The target was a C2 domain-containing protein from jawed vertebrates (Gnathostomata), possibly a single domain of a longer chain. Its site was a face of beta strands and neighbouring loops, with hydrophobic and aromatic side chains set among acidic ones. The binder was a 122-residue nanobody, numbered sequentially like the target rather than by an antibody scheme. All structures and changes in binding described here came from a model's predictions for each variant, and none was measured.

Target sequence: MSGNSCQQWVPTHVLVTVLRGRGLQGKSKQGTSDAYAIIQLGKEKYSTGVAEKTTEPEWGEECTFELQPDALESGRLVLTVMHRGLVVQDVFLGQAVIQLGEVFHQSRCLKNHPLGENVDAHFF

Starting nanobody: QVQLVESGGGLVQAGASLRLSCAASGSISDSTNGIMGWYRQAPGKQRELVAAILVKLGIPNYADSVKGRFTISRDRAKNMVYLQMNSLKPEDTAVYYCNFFYWENLKRHISWGQGTQVTVSS

Structure prediction before any mutation:
């Protein structure tokens, strides 16, 4: 059976690139936010730096998560965007949840399939 | 843009070994993250990923069909990636391609080499 070798690759890590945010709500009186993103897979968490005074942050930051044995069955990559507060608590701006199994199936067969222009996940 | 050149292919008998090399030209900074890999394509078949290495962490991964026989490694100082192929079988016959997937300046880049032929006779 020669046609479907992409099903024999077992990933051990996922390389996540947090490129940008778009259309964020402005929390300052100038109509902008000081935005950062938190990327979480299970217990592992990565936070970007703060992109100041923008509703269109461009982070361009990369992190690598180790995949647990059940990651493709039940793993969820949670991306949370926050506004950094100066005196008060940070403010939630939005969240996306990505099922790794669905993304992996497409990426493995389509090789390096991005999650659109805002976040990229590359299984290893 | 990173350019890749493969070498080390040839004709060998089953059971033999070959070492493929992939020379990367251009600048690959210590901060560049990405995946370097070896793919192969036999006549009439789809190109398949055989082995890959995370550039920053140096961690390898392999297709099931080559585990225990092939080893990918990287010489960071020389910008080289190697594929040591042991216990070669006729079904390993293919054109082998080096590839590098990476992000730079918020843009996705994919570089491919031109390929090197490996032929394993019984």
């Amino acid at each position: 059976m020669s046609g479907n070798s992409c099903q024999q690759w077992v990933p051990t890590h996922v390389l996540v690139t947090v490129l940008r945010g778009r259309g964020l709500q402005g929390k300052s009186k100038q109509g902008t936010s000081d935005a950062y993103a938190i990327i979480q897979l299970g217990k592992e968490k990565y936070s970007t730096g703060v992109a100041e005074k923008t509703t269109e942050p461009e982070w361009g930051e990369e992190c690598t998560f180790e995949l647990q044995p059940d990651a493709l069955e039940s793993g969820r990559l949670v991306l949370t965007v926050m506004h950094r507060g100066l005196v008060v608590q940070d403010v939630f701006l939005g969240q996306a949840v990505i099922q790794l199994g669905e993304v992996f199936h497409q990426s493995r067969c389509l090789k390096n399939h991005p999650l659109g222009e805002n976040v990229d996940a590359h299984f290893f | 843009q990173v350019q890749l050149v493969e070498s080390g292919g040839g004709l060998v008998q089953a059971g033999a070994s070959l070492r493929l090399s992939c020379a990367a030209s251009g600048s690959i900074s210590d901060s560049t993250n990405g995946i370097m890999g070896w793919y192969r394509q036999a006549p009439g078949k789809q190109r398949e990923l055989v082995a890959a290495i995370l550039v920053k962490l140096g961690i390898p991964n392999y297709a099931d069909s080559v585990k225990g026989r092939f080893t990918i490694s990287r010489d960071r100082a020389k910008n080289m990636v190697y594929l040591q192929m042991n216990s070669l079988k006729p079904e390993d016959t293919a054109v082998y391609y080096c590839n590098f997937f990476y992000w730079e300046n918020l843009k996705r880049h994919i570089s491919w080499g031109q390929g090197t032929q490996v032929t394993v006779s019984s």

In the starting model, binder L49, A52, N61 and A63 gathered around target W9, while I35, L54 and F101 covered the area of target H122 and F124. In CDR3, W103 and R108 both engaged target D120.

Round 1 tried I35->L + W103->N, which was predicted to be severely damaging. The variant could not be placed on the target with confidence. In CDR1, I35 had rested against target H122 and F124, while W103 had covered T17, L19 and D120 and hydrogen-bonded to T17 and D120. Asparagine can form hydrogen bonds but lacks the indole's reach and surface, a plausible cost, though the altered branching at 35 may also have mattered.

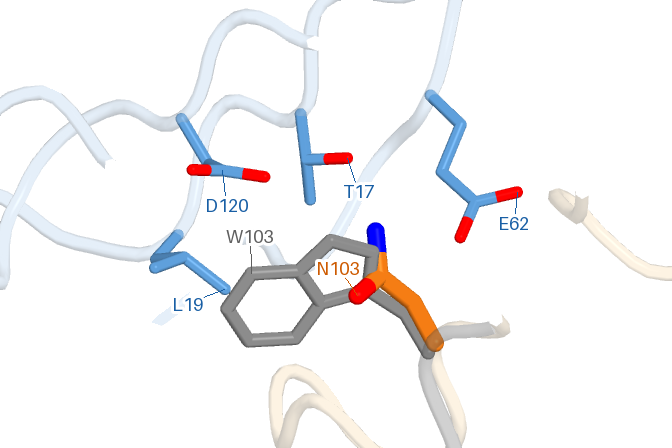
W103->N laid onto the earlier pose near target T17, L19, E62 and D120, with the old side chain gray, the new one orange and target residues blue. Each close-up shows one of several predicted models, with close polar atoms joined by dashes; the text follows the consensus of the predictions, so the two can differ.

In round 2, A52->S + I53->S + F101->K underperformed badly in silico and yielded no reliable complex. In CDR2, A52 had sat against target W9 and F124, and I53 had only grazed F124. In CDR3, F101 had lain on H122. All three substitutions made nonpolar positions polar or charged, which probably suited this aromatic surface poorly.

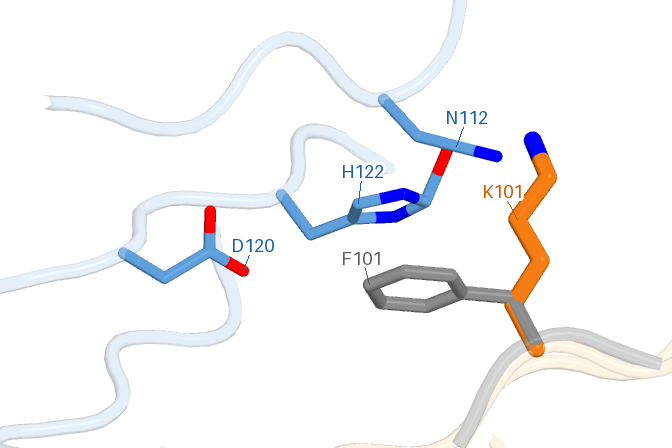
F101->K laid onto the earlier pose beside target N112, D120 and H122.

Round 3 paired I59->V + N61->K in CDR2 and was predicted to be damaging, with the binding mode left uncertain. I59 had contacted target H13. N61 had fitted against W9 and F124 while hydrogen-bonding to the backbone of V10 and F124. A long, charged lysine would struggle to reproduce that amide geometry, and valine may have fallen short of H13.

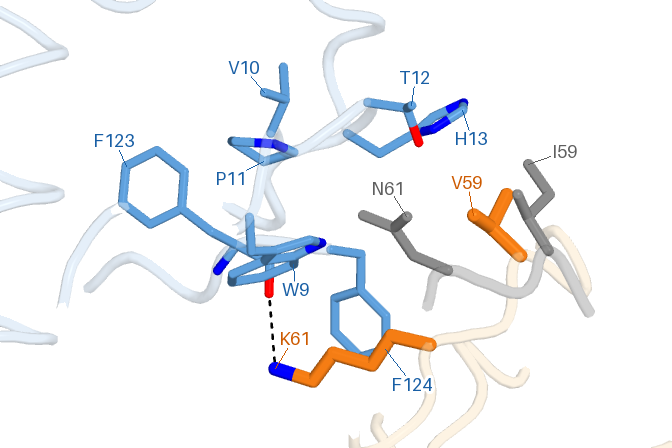
I59->V + N61->K with target W9, V10, H13 and F124.

The substitutions of round 4, L54->I + P60->T + W103->Y, outperformed the start in silico and gave the new working design. Y103 kept tryptophan's contacts with target T17, L19 and D120, but hydrogen-bonded to N112 and D120 instead of T17 and D120. In CDR2, I54 stayed on F124 and exchanged H13 for L15. T60, like the proline, only brushed F124. The tyrosine's polar tip or the shift toward hydrophobic L15 may have helped, but their effects were not separated.

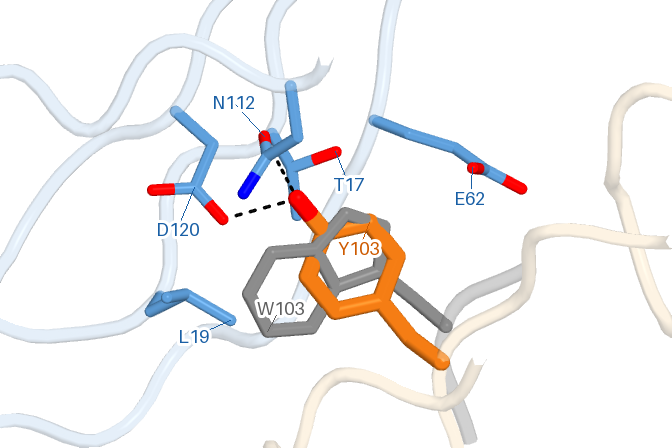
W103->Y among target T17, L19, N112 and D120.

For round 5, T60->Q + L106->R was predicted to be highly damaging, and no dependable pose emerged. L106 in CDR3 had leaned on target L19 and E58, with its backbone hydrogen-bonded to R20. Arginine might have paired with E58, but it also brought positive charge near R20, a possible source of repulsion. The marginal contact of T60 offered little explanation.

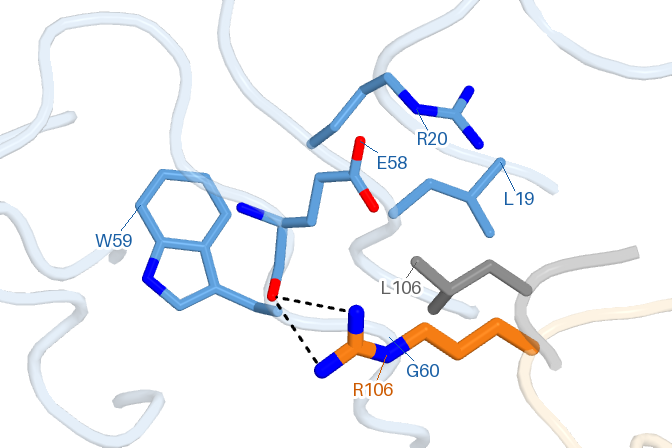
L106->R near target L19, R20 and E58.

Round 6 combined I35->T + L57->V + Y103->F and fell far behind the working design in silico. The model found no convincing placement. I35 had occupied a largely nonpolar patch of target L15, L110, H122 and F124, where threonine would be smaller and more polar. L57 in CDR2 had reached T64. Phenylalanine removed the hydroxyl available for bonding to N112 and D120, but the loss could not be assigned to that substitution alone.

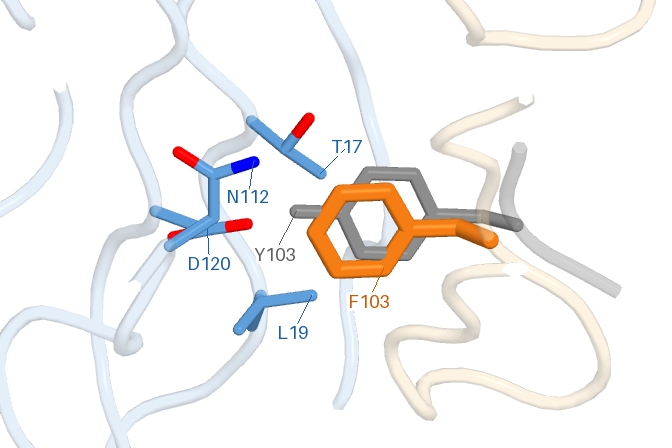
Y103->F with target T17, L19, N112 and D120.

With I59->V + T60->R, round 7 was predicted to be strongly damaging and again left the pose unresolved. I59 had touched both target H13 and F124, so removing a methyl group may have loosened the fit. Valine here had now appeared in two unsuccessful variants, although each also introduced a positive charge close by.

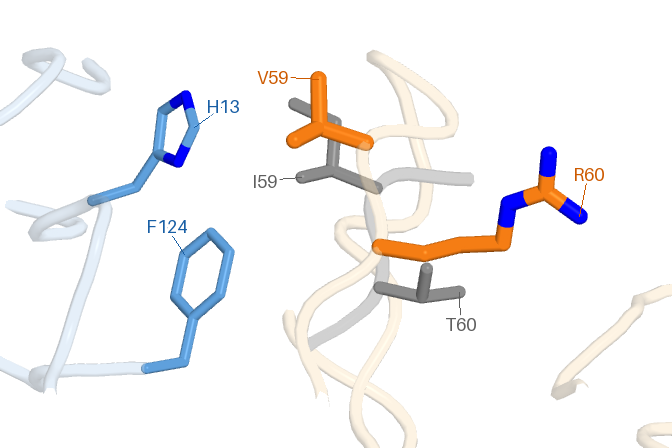
I59->V + T60->R beside target H13 and F124.

Round 8 made I54->L + R108->N, which was predicted to be advantageous and was carried into the working design. The restored leucine kept target L15 and F124 and added T64, which binder L57 released. N108 replaced the salt bridge to D120 with a neutral hydrogen bond. Elsewhere, binder N61 gained T12, A52 left F124, and Y103 gained G60 while losing its hydrogen bond to D120. The benefit may have come from this broader resettling, and the salt bridge was evidently dispensable in this setting.

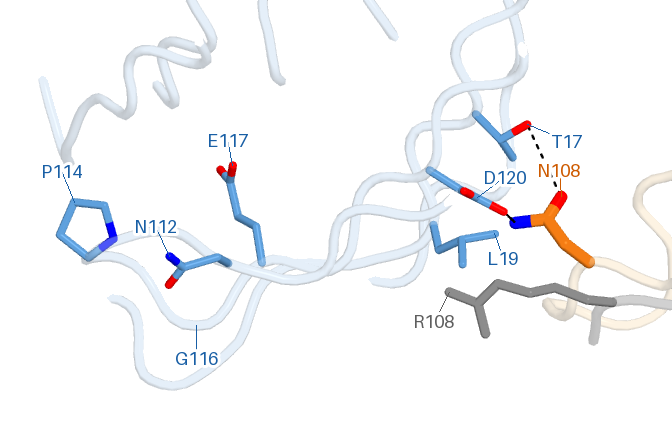
R108->N near target T17, L19, N112 and D120.

In round 9, N33->G + L106->V underperformed by a wide margin in silico. N33 in CDR1 had lain against target E62 and hydrogen-bonded to it. Glycine hardly reached E62, although the backbone of neighbouring G34 picked up a hydrogen bond there. V106 retained leucine's E58 contact and backbone bond to R20, while N61 lost T12. The missing side chain at 33, perhaps with added loop flexibility, was the more visible liability.

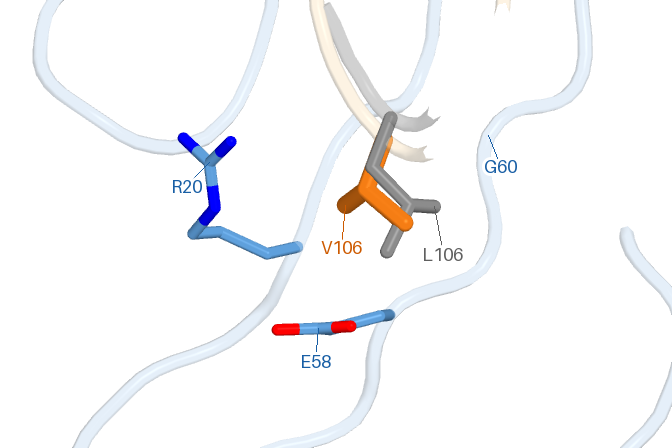
L106->V with target R20, E58 and G60.

Round 10 changed CDR3 through F101->W + Y103->H + L106->E, a set predicted to be very damaging. W101 kept target H122 and added L15. H103 gave up L19 for E62 and hydrogen-bonded to the backbone of G60. E106 lost the backbone bond to R20 and only skimmed E58 and G60, plausibly because its carboxylate was repelled by E58. In addition, binder L54 lost T64 and N61 lost T12, while A52 regained F124. The new contacts apparently did not offset those lost.

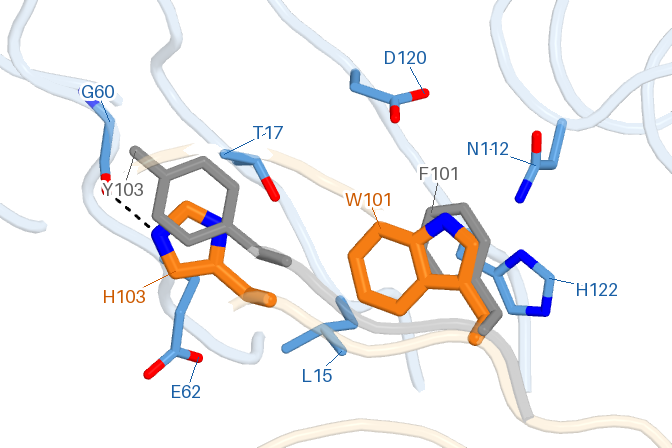
F101->W + Y103->H among target L15, T17, G60, E62 and H122.

The round 11 variant, N33->K + L54->I + I59->H, underperformed heavily in silico and had no trustworthy pose. Lysine might have complemented target E62, the partner of N33, but opposite charges did not rescue this combination. Histidine put a polar ring where I59 had met H13 and F124. Isoleucine at 54 had been part of an earlier gain, making it a less obvious cause.

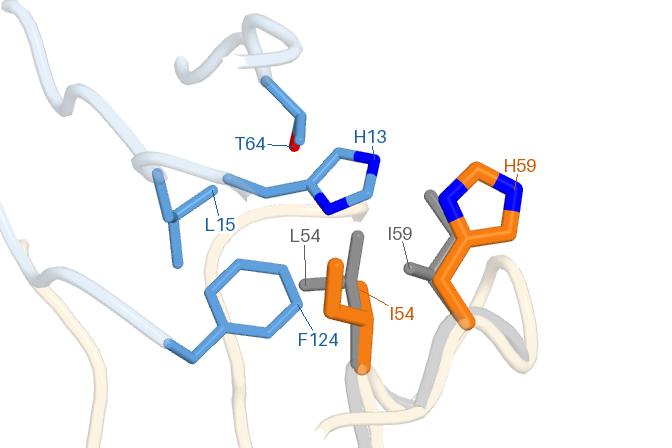
L54->I + I59->H laid onto the earlier pose with target H13, L15, T64 and F124.

Round 12 tested F101->S + Y103->T, and the pair was predicted to be deeply damaging. No confident complex was obtained. F101 had covered target H122, and Y103 had spanned T17, L19 and G60. Two short hydroxyl side chains probably left CDR3 with too little bulk to cover these strands.

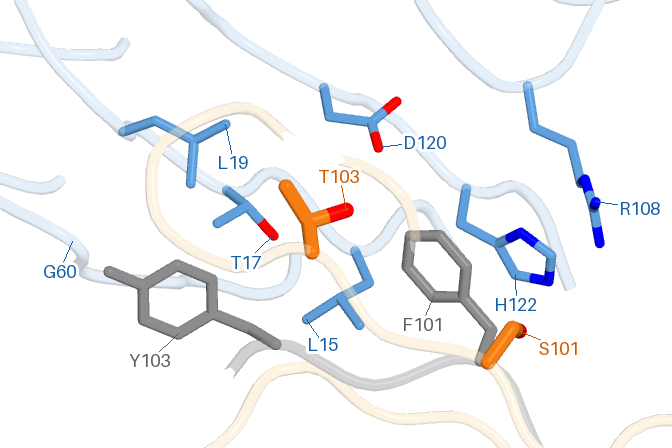
F101->S + Y103->T laid onto the earlier pose near target L15, T17, L19 and H122.

In round 13, L54->Y + K56->D greatly underperformed the working design in silico, and its placement was uncertain. L54 had fitted among target L15, T64 and F124, where a rigid tyrosine ring may have been too large. K56 in CDR2 had made only a glancing contact with E62, but aspartate reversed its charge beside that acid, possibly turning attraction into repulsion.

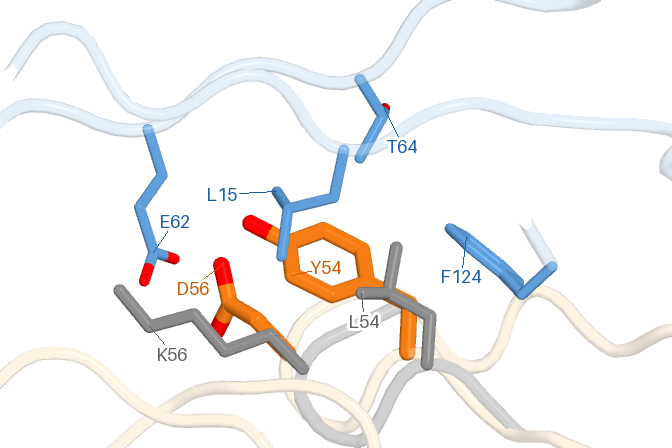
L54->Y + K56->D with target L15, E62, T64 and F124.

Round 14 brought N33->F + L54->I + N108->F, predicted to be severely damaging, with no credible pose. The two asparagines had hydrogen-bonded to target E62 and D120, respectively. Phenylalanine side chains could replace neither bond and may have crowded the carboxylates. I54 also risked the contact that leucine had made with T64.

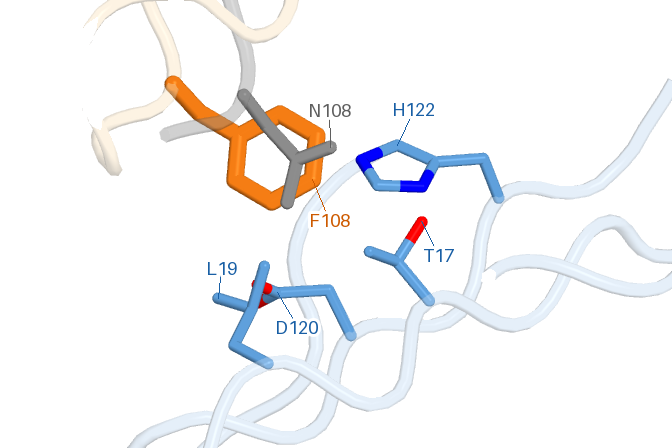
N108->F near target T17, L19, D120 and H122.

In round 15, N33->M + Y103->L + N108->R outperformed the working design in silico and replaced it. M33 lay along target L15 and E62, hydrogen-bonding to E62 through its backbone, so a polar side chain was not required there. L103 kept T17 and G60 and exchanged L19 for E62, showing that an aromatic ring was not essential either. R108 restored the D120 salt bridge and took over L19. The substitutions may have worked cooperatively, with arginine covering what the smaller leucine vacated.

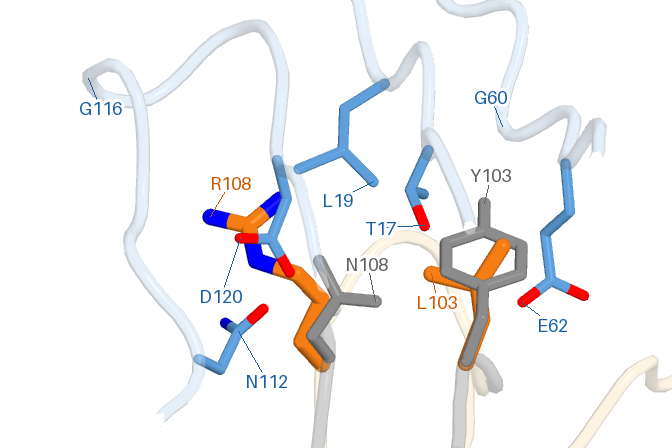
Y103->L + N108->R among target T17, L19, G60, E62 and D120.

The round 15 design was the best overall, with a confidently modelled interface, and it far outperformed the start in silico. Since positions 54 and 108 had reverted, its net substitutions were N33->M + P60->T + W103->L.

Final nanobody: QVQLVESGGGLVQAGASLRLSCAASGSISDSTMGIMGWYRQAPGKQRELVAAILVKLGITNYADSVKGRFTISRDRAKNMVYLQMNSLKPEDTAVYYCNFFYLENLKRHISWGQGTQVTVSS

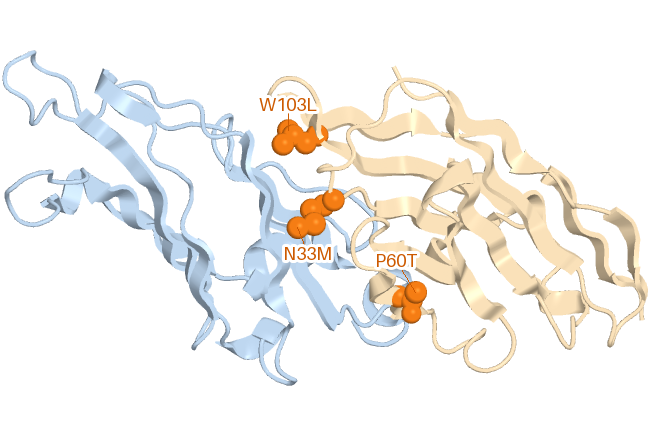
The whole final complex, with the target pale blue, the binder pale orange and side chains differing from the start shown as orange spheres.

The predictions favored nonpolar coverage of the target's hydrophobic and aromatic surface, with binder I35 and F101 on L15 and H122, and I35, L54 and I59 around F124. Binder L49, A52 and A63 lined target W9, alongside N61, whose amide suited the V10 backbone. Toward the acidic residues, they favored methionine or asparagine at 33 beside E62, a substantial side chain such as leucine or tyrosine at 103 over T17, and arginine or asparagine at 108 to donate a hydrogen bond to D120. L106 contacted E58 and held R20 through its backbone.

The predictions disfavored small or polar replacements at 35, 101 and 103, changes to I59 or N61, aromatic rings at 33, 54 and 108, and acids facing E58 or E62. Every round changed several residues together, so these preferences were better supported as combinations than as rules for single positions.